Student: The target is a winged helix-turn-helix domain-containing protein from Bacteroidaceae, with this sequence: MATTKKTTAKKTATTKKTITKKTATKSPVEIITPDIVGTSAGKIWNTLNESEKALTEKELLSLTKLSGQSLYLGLGWLAREGKLESDGKEFKLV

The starting design is a 64-residue minibinder: SEEEAEEIADEIIDALVELVKNNGIEPDYALDTFFIVAGIIKLPKKTAKRKFKKLIKKLEEIES

A model of the two together, with the target as the first chain:
């Protein structure tokens, strides 16, 4: 005789007061390319060159108008090319 | 904050992987850049090691 097991799942209704709006947006997808990294490095270089003083991350973001991501990628590019000096907080050209 | 630094690190890793995967950038650039960024944002060394290993694994998965 086969033994039949039945598990009854209890349905629990949970009410959430969170209203989620579906935004129909054409959000710019950040596509990172070598061209964008090179352009970002150039903007950073120009900004540092005009300053003649070491600049902080925040100052570079404000002056270059780059995203944080683009700024960091550009900084890495300049540093790998040996063009950048930093004390861990401020950046200047070599 | 440290939590913001980790978020930045994750975003940078994704960007570096994209550069290598879709644009033929040398993996060494990605590794060197992450090392530099981790120092800039003062990522704790234990966390930086974990994120660095994550980056390496992702770069190895790109290999065809």
């Amino acid at each position: 005789m086969a033994t039949t097991k039945k598990t009854t799942a209890k349905k629990t209704a949970t009410t959430k007061k969170t209203i989620t709006k579906k935004t129909a947006t054409k959000s710019p997808v950040e596509i990172i390319t070598p061209d964008i990294v090179g352009t970002s490095a150039g903007k950073i270089w120009n900004t540092l060159n005009e300053s003649e003083k070491a600049l902080t991350e925040k100052e570079l973001l404000s002056l270059t108008k780059l995203s944080g991501q683009s700024l960091y990628l550009g900084l890495g590019w300049l540093a790998r090319e040996g063009k950048l000096e930093s004390d861990g907080k401020e950046f200047k050209l070599v | 904050s440290e939590e913001e630094a980790e978020e930045i690190a994750d975003e940078i890793i994704d960007a570096l992987v994209e550069l290598v995967k879709n644009n033929g950038i040398e993996p060494d650039y990605a590794l060197d850049t992450f090392f530099i960024v981790a120092g800039i944002i003062k990522l704790p060394k234990k966390t930086a090691k974990r994120k660095f290993k994550k980056l390496i694994k992702k770069l190895e998965e790109i290999e065809s």

Where does it sit?

Tutor: Its first two helices lie against the target helix carrying Gln69, Tyr72, Leu73, Gly76, Trp77 and Arg80, and against a neighboring target patch of Ile32, Thr33, Pro34 and Val37. All structures and effects on binding here are computed, not measured.

Student: Each round makes a substitution in the running best, initially the starting design. What does Leu19 to Lys do to binding?

Tutor: It is predicted to weaken binding greatly. Leu19, on the binder's first helix, nestles among target Ile32, Thr33, Pro34 and Val37. With lysine, the binder cannot be placed reliably, probably because burying a charge in this largely nonpolar patch is costly.

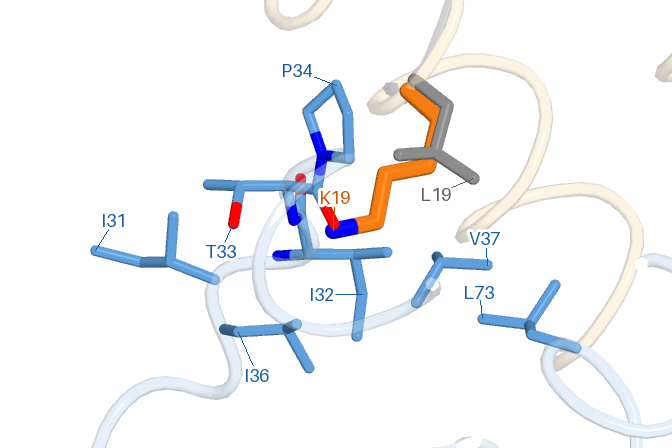
Binder Leu19 to Lys, overlaid on the earlier pose, with the old side chain gray, the new one orange and target residues, including Ile32, Pro34 and Val37, blue. These views use one predicted model apiece and draw its polar contacts as dashes; the text counts only contacts that most of the models share.

Student: Is the interaction likely to be reinforced by Asp28 to Arg?

Tutor: No, likely undermined. Asp28, on the binder's second helix, has no steady target contact, yet the variant's binding position becomes uncertain. Lost contacts cannot explain that, though repulsion from nearby target Arg80 might.

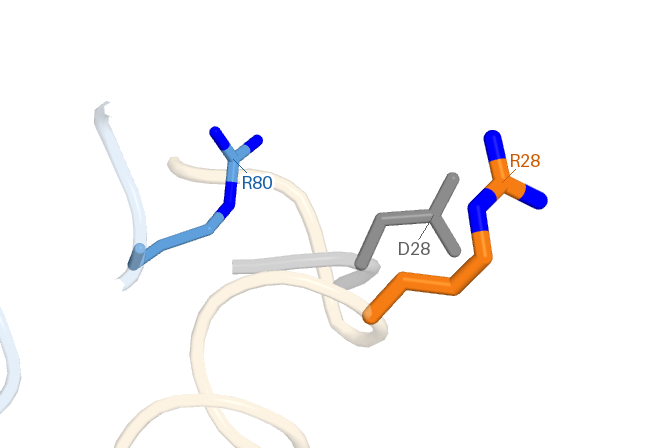
Binder Asp28 to Arg, with target Arg80.

Student: Can you tell me whether Leu19 to Thr damages the interface?

Tutor: Yes, predicted binding suffers badly, and no dependable arrangement emerges. Threonine is shorter and more polar than leucine, so it presumably cannot cover the patch around target Pro34 and Val37.

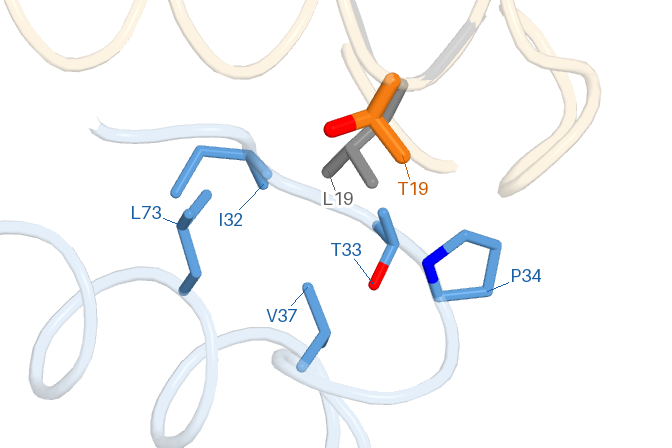
Binder Leu19 to Thr, overlaid on the earlier pose, with target Ile32, Pro34 and Val37.

Student: If Ile40 to Leu goes into the binder, is the complex more or less stable?

Tutor: Less stable, by prediction. Ile40, late in the binder's second helix, rests against target Leu75 and Phe91, whereas the leucine variant has no clear placement. These side chains are equal in size but branch differently, which suggests that shape matters here.

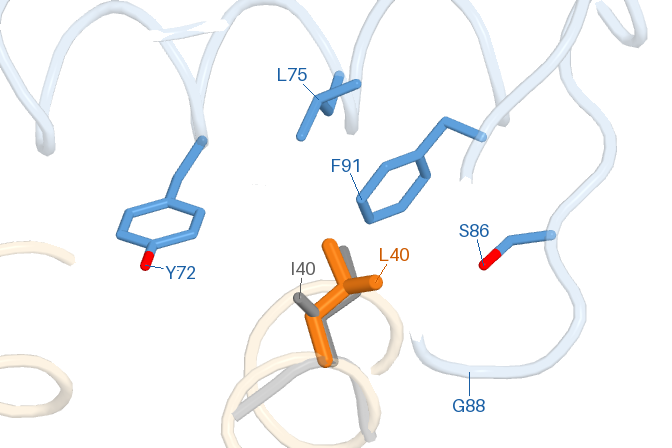
Binder Ile40 to Leu, overlaid on the earlier pose, with target Tyr72, Leu75 and Phe91.

Student: What does Ile36 to Thr do?

Tutor: It sharply weakens predicted binding. Ile36, on the binder's second helix, touches target Ala79, and with threonine the docking becomes uncertain. Trading hydrocarbon for a hydroxyl plausibly leaves that small nonpolar spot poorly covered.

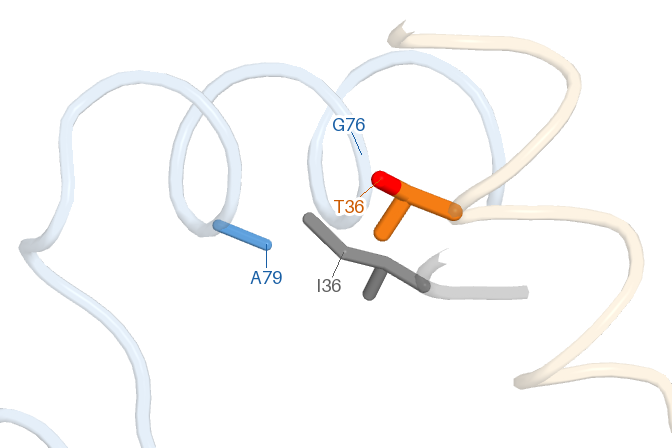
Binder Ile36 to Thr, with target Gly76 and Ala79.

Student: Is Asn23 to Tyr likely to reinforce the interaction?

Tutor: Yes, it is predicted to, and it joins the running best. Asn23, at the end of the binder's first helix, touches only target Pro34, while tyrosine reaches target Thr33 too. Aromatic rings sit well against proline, which may be the benefit.

Elsewhere, binder Glu26 gains a salt bridge to target Arg80, and binder Tyr29 and Ile40 meet target Gly76 and Glu57, respectively. Binder Glu11 loses its backbone hydrogen bond to target Gln69, and binder Ile41 leaves target Tyr72.

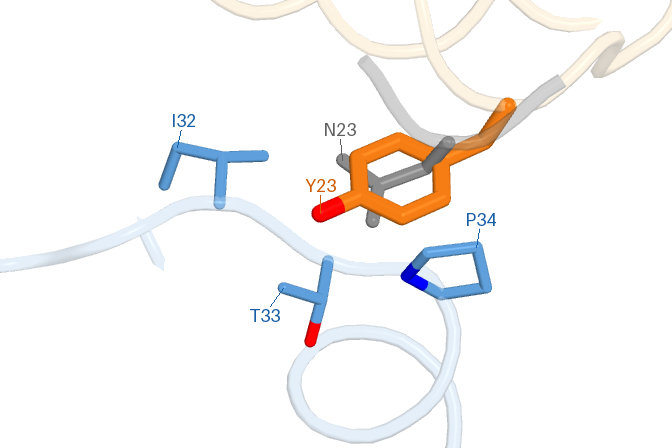
Binder Asn23 to Tyr, with target Ile32, Thr33 and Pro34.

Student: With Tyr23 in the binder, does Ile40 to Phe damage the interface?

Tutor: Yes, binding is expected to suffer. Isoleucine now contacts target Glu57, Tyr72 and Phe91. Phenylalanine keeps the latter two and adds target Leu75, Ala79, Leu84 and Ser86, but the binder shifts. Its Glu26 loses the bridge to target Arg80, and its Tyr29 loses a hydrogen bond to the backbone of target Leu73. Accommodating the ring seems to cost more than the added contacts repay.

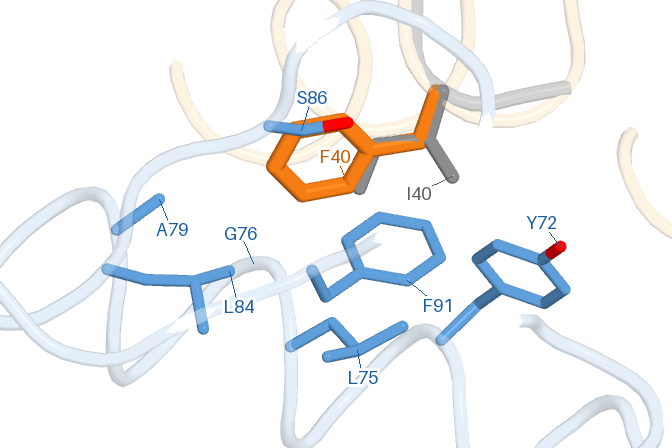
Binder Ile40 to Phe, with the old binder overlaid on the new pose, near target Tyr72, Leu75 and Phe91.

Student: Would Leu16 to Tyr make the complex more or less stable?

Tutor: Less stable, as modelled. Either residue reaches from the binder's first helix to target Leu73, but with tyrosine the binder moves. Despite some new contacts, binder Ile12, Ile25 and Glu26 part from target Tyr72, Trp77 and Arg80, respectively. The larger ring probably crowds the interface.

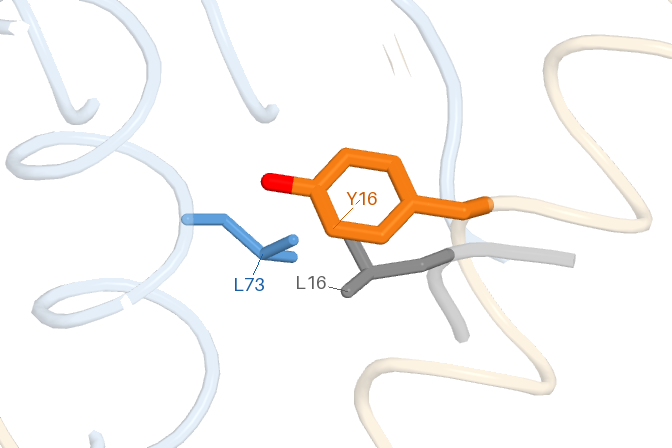
Binder Leu16 to Tyr, with target Leu73.

Student: What does Ile12 to Phe do to binding?

Tutor: It weakens predicted binding severely. Ile12, on the binder's first helix, fits against target Gln69 and Tyr72, and with phenylalanine there is no trustworthy fit. Both are hydrophobic, so the trouble is probably size or shape.

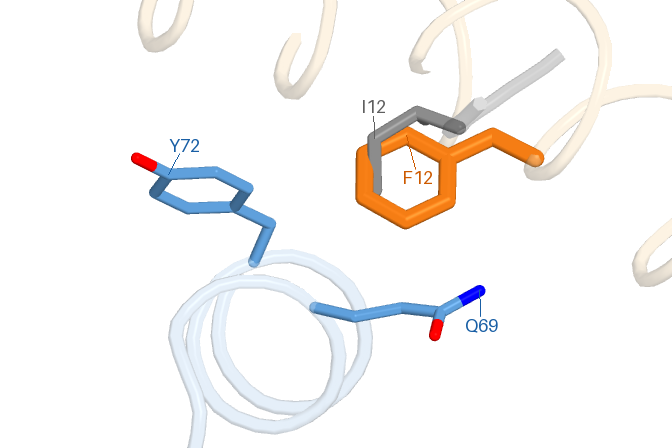
Binder Ile12 to Phe, with target Gln69 and Tyr72.

Student: Is the interaction likely to be reinforced by changing the binder's Val37 to Gln?

Tutor: No, it is predicted to be heavily undermined. This valine on the second helix leans on target Tyr72, and glutamine leaves the binding arrangement unresolved. A longer, polar side chain may be a poor replacement for compact hydrocarbon beside that ring.

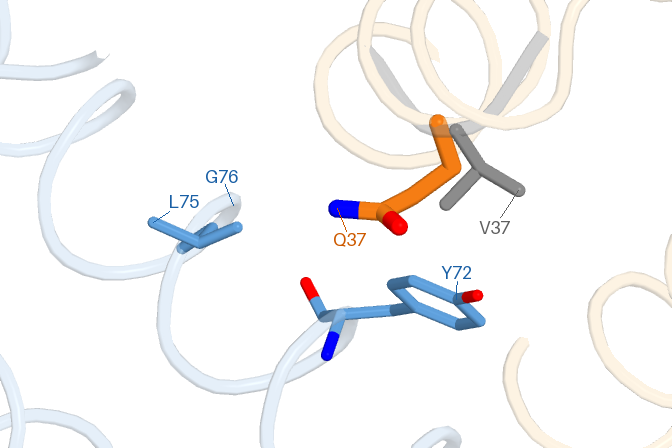
Binder Val37 to Gln, overlaid on the earlier pose, with target Tyr72, Leu75 and Gly76.

Student: Can you tell me whether Tyr23 to Asp harms the interface?

Tutor: Yes, computed binding suffers. Aspartate still touches target Pro34 but gives up target Thr33. That resembles the original asparagine, supporting the idea that the ring's broad surface is useful.

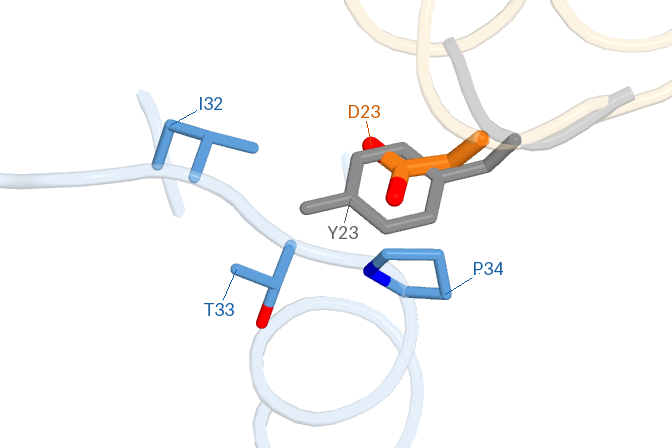
Binder Tyr23 to Asp, with target Ile32, Thr33 and Pro34.

Student: If Ile12 to Asn goes in, is the complex more or less stable?

Tutor: Far less stable, by prediction. Where isoleucine sits against target Gln69 and Tyr72, asparagine only grazes them and target Leu73, and the binder shifts. A small polar group apparently cannot supply the packing needed here.

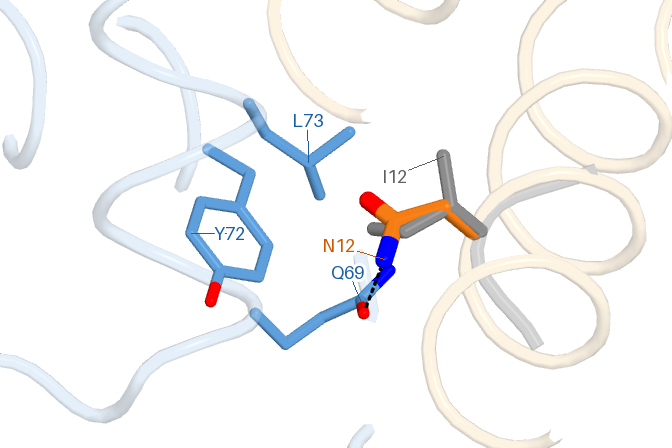
Binder Ile12 to Asn, with target Gln69, Tyr72 and Leu73.

Student: What does Leu19 to Met do?

Tutor: It weakens predicted binding. Methionine retains target Ile32, Pro34 and Val37 but loses target Thr33. The setback is milder than in the lysine and threonine rounds, suggesting that nonpolar character matters most and that leucine's branched shape improves the fit.

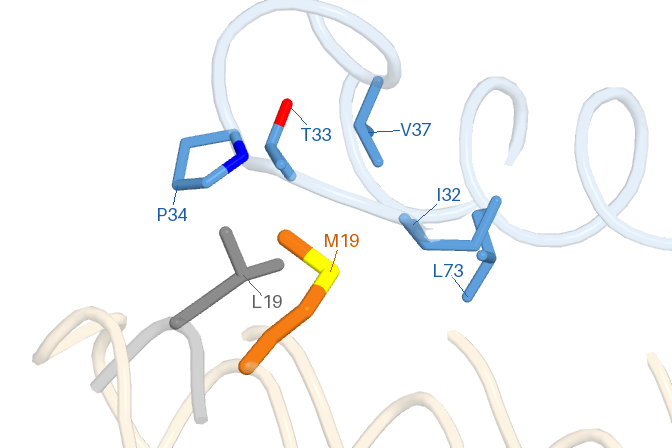
Binder Leu19 to Met, with target Ile32, Thr33, Pro34 and Val37.

Student: Is Lys53 to Arg likely to reinforce the interaction?

Tutor: No, predicted binding is left about as is. Neither residue makes a lasting target contact from the binder's third helix, and both are positive. The running best keeps lysine.

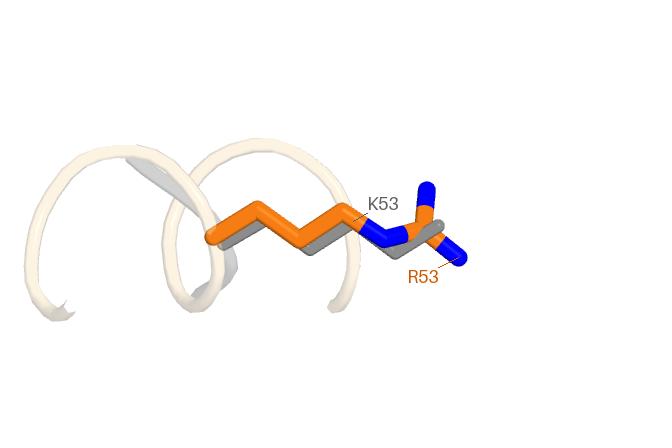
Binder Lys53 to Arg, with no target residue close enough to draw.

Student: Does Ile12 to Trp damage the interface?

Tutor: Yes, modelled binding suffers greatly. The packing against target Gln69 and Tyr72 gives way to an uncertain placement. Together with phenylalanine and asparagine, this points to a site that needs nonpolar surface but has little spare room.

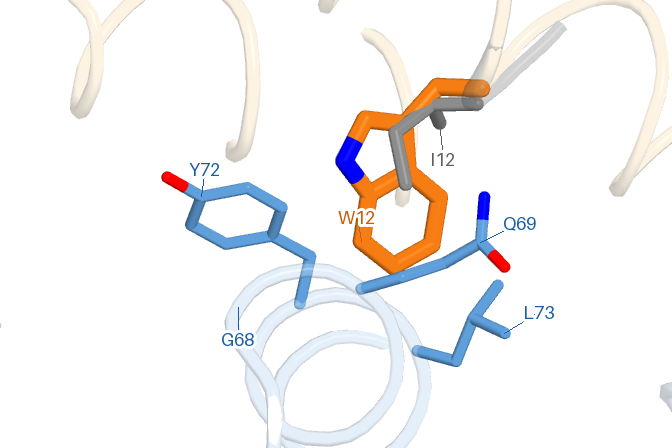
Binder Ile12 to Trp, overlaid on the earlier pose, with target Gln69, Tyr72 and Leu73.

Student: Would the complex be more or less stable with Tyr29 to Asp?

Tutor: It is expected to be less stable. Tyr29, on the binder's second helix, lies against target Gly76, Trp77 and Arg80 and hydrogen bonds to the backbone of target Leu73. Aspartate keeps only Arg80, forming a salt bridge while binder Glu26 loses its own. One bridge thus replaces another, which seemingly cannot make up for the ring and its hydrogen bond.

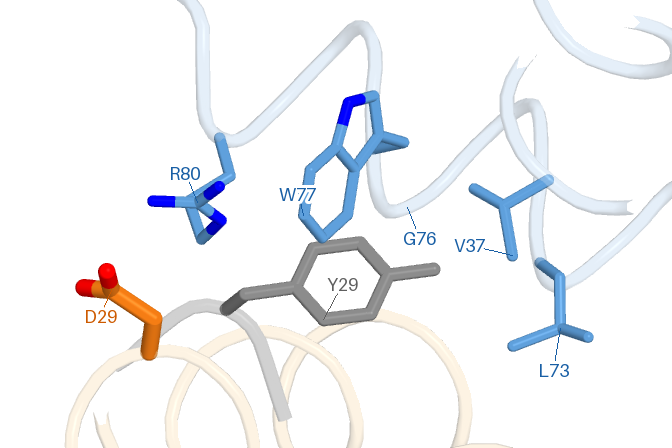
Binder Tyr29 to Asp, with target Leu73, Gly76, Trp77 and Arg80.

Student: What does Ala15 to Asn do to binding?

Tutor: It strengthens predicted binding and joins Tyr23 in the running best. Ala15, on the binder's first helix, touches target Ile32. Asparagine preserves that contact and adds a hydrogen bond to target Gln69, which also gains a contact with binder Glu11 and a hydrogen bond with the backbone of binder Ile12. The new amide probably helps by giving glutamine a polar partner without sacrificing packing.

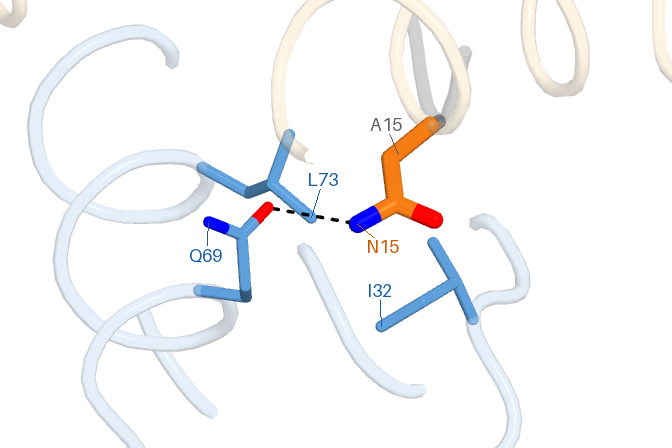
Binder Ala15 to Asn, with target Ile32, Gln69 and Leu73.

Student: Is the interaction likely to be reinforced by Ile8 to Leu?

Tutor: No, the prediction is a large loss. Both residues reach target Tyr72 from the binder's first helix, though with leucine the backbone hydrogen bond between binder Ile12 and target Gln69 disappears. Different branching may disturb the local fit, but the contacts hardly explain so large a drop.

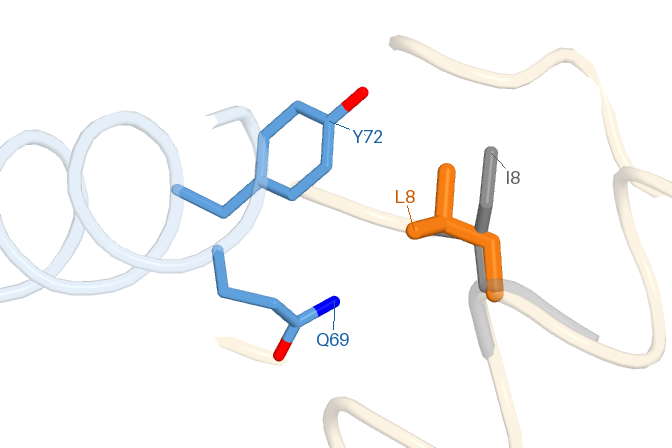
Binder Ile8 to Leu, with the old binder overlaid on the new pose, near target Gln69 and Tyr72.

Student: Can you tell me whether Glu26 to Gln damages the interface?

Tutor: No, predicted binding holds. Glu26, in the loop between the binder's first two helices, forms a salt bridge with target Arg80, which glutamine merely brushes. That bridge therefore appears to contribute little. The running best keeps glutamate.

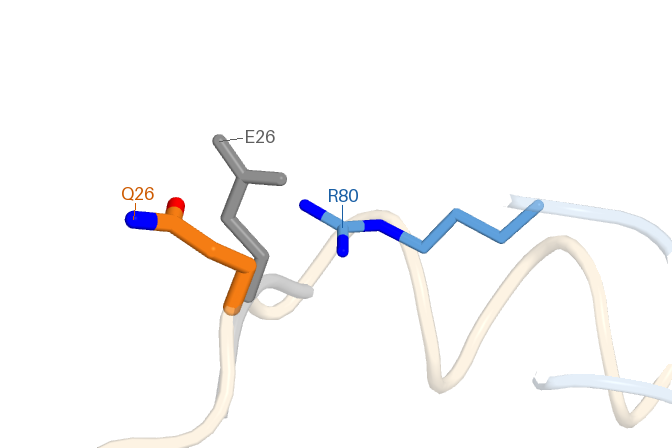
Binder Glu26 to Gln, with target Arg80.

Student: Which design is best overall?

Tutor: The one carrying Asn23 to Tyr and Ala15 to Asn. It has a confidently modelled interface and is predicted to bind far better than the start: SEEEAEEIADEIIDNLVELVKNYGIEPDYALDTFFIVAGIIKLPKKTAKRKFKKLIKKLEEIES

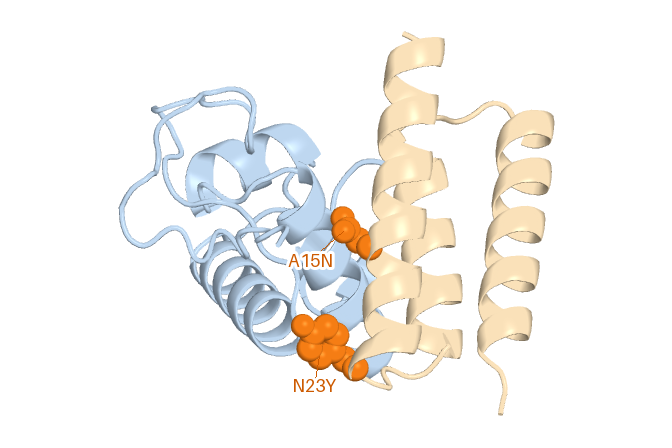
The final complex, with the target pale blue, the binder pale orange and the binder's substituted Asn15 and Tyr23 as orange spheres.

Student: So what does this target want from a binder?

Tutor: The predictions favor closely fitted aliphatic side chains at the center: binder Ile8, Ile12 and Val37 around target Tyr72, binder Leu16 on target Leu73, binder Leu19 in the patch around target Pro34, and binder Ile40 by target Phe91. Binder Ile36 is also preferred to threonine, although its contact with target Ala79 does not persist in the final design.

Around that center, they favor aromatic rings at binder positions 23 and 29, against target Pro34 and Trp77 respectively, and a small amide at binder position 15 to hydrogen bond with target Gln69. The salt bridge from binder Glu26 looks dispensable.

On the binder, they argue against polar replacements at positions 12, 19, 36 and 37, bulky rings at 12, 16 and 40, aspartate at 23 and 29, and arginine at 28. Even exchanging isoleucine for leucine at 8 or 40 lowers predicted binding, so aim to match shape as well as hydrophobicity.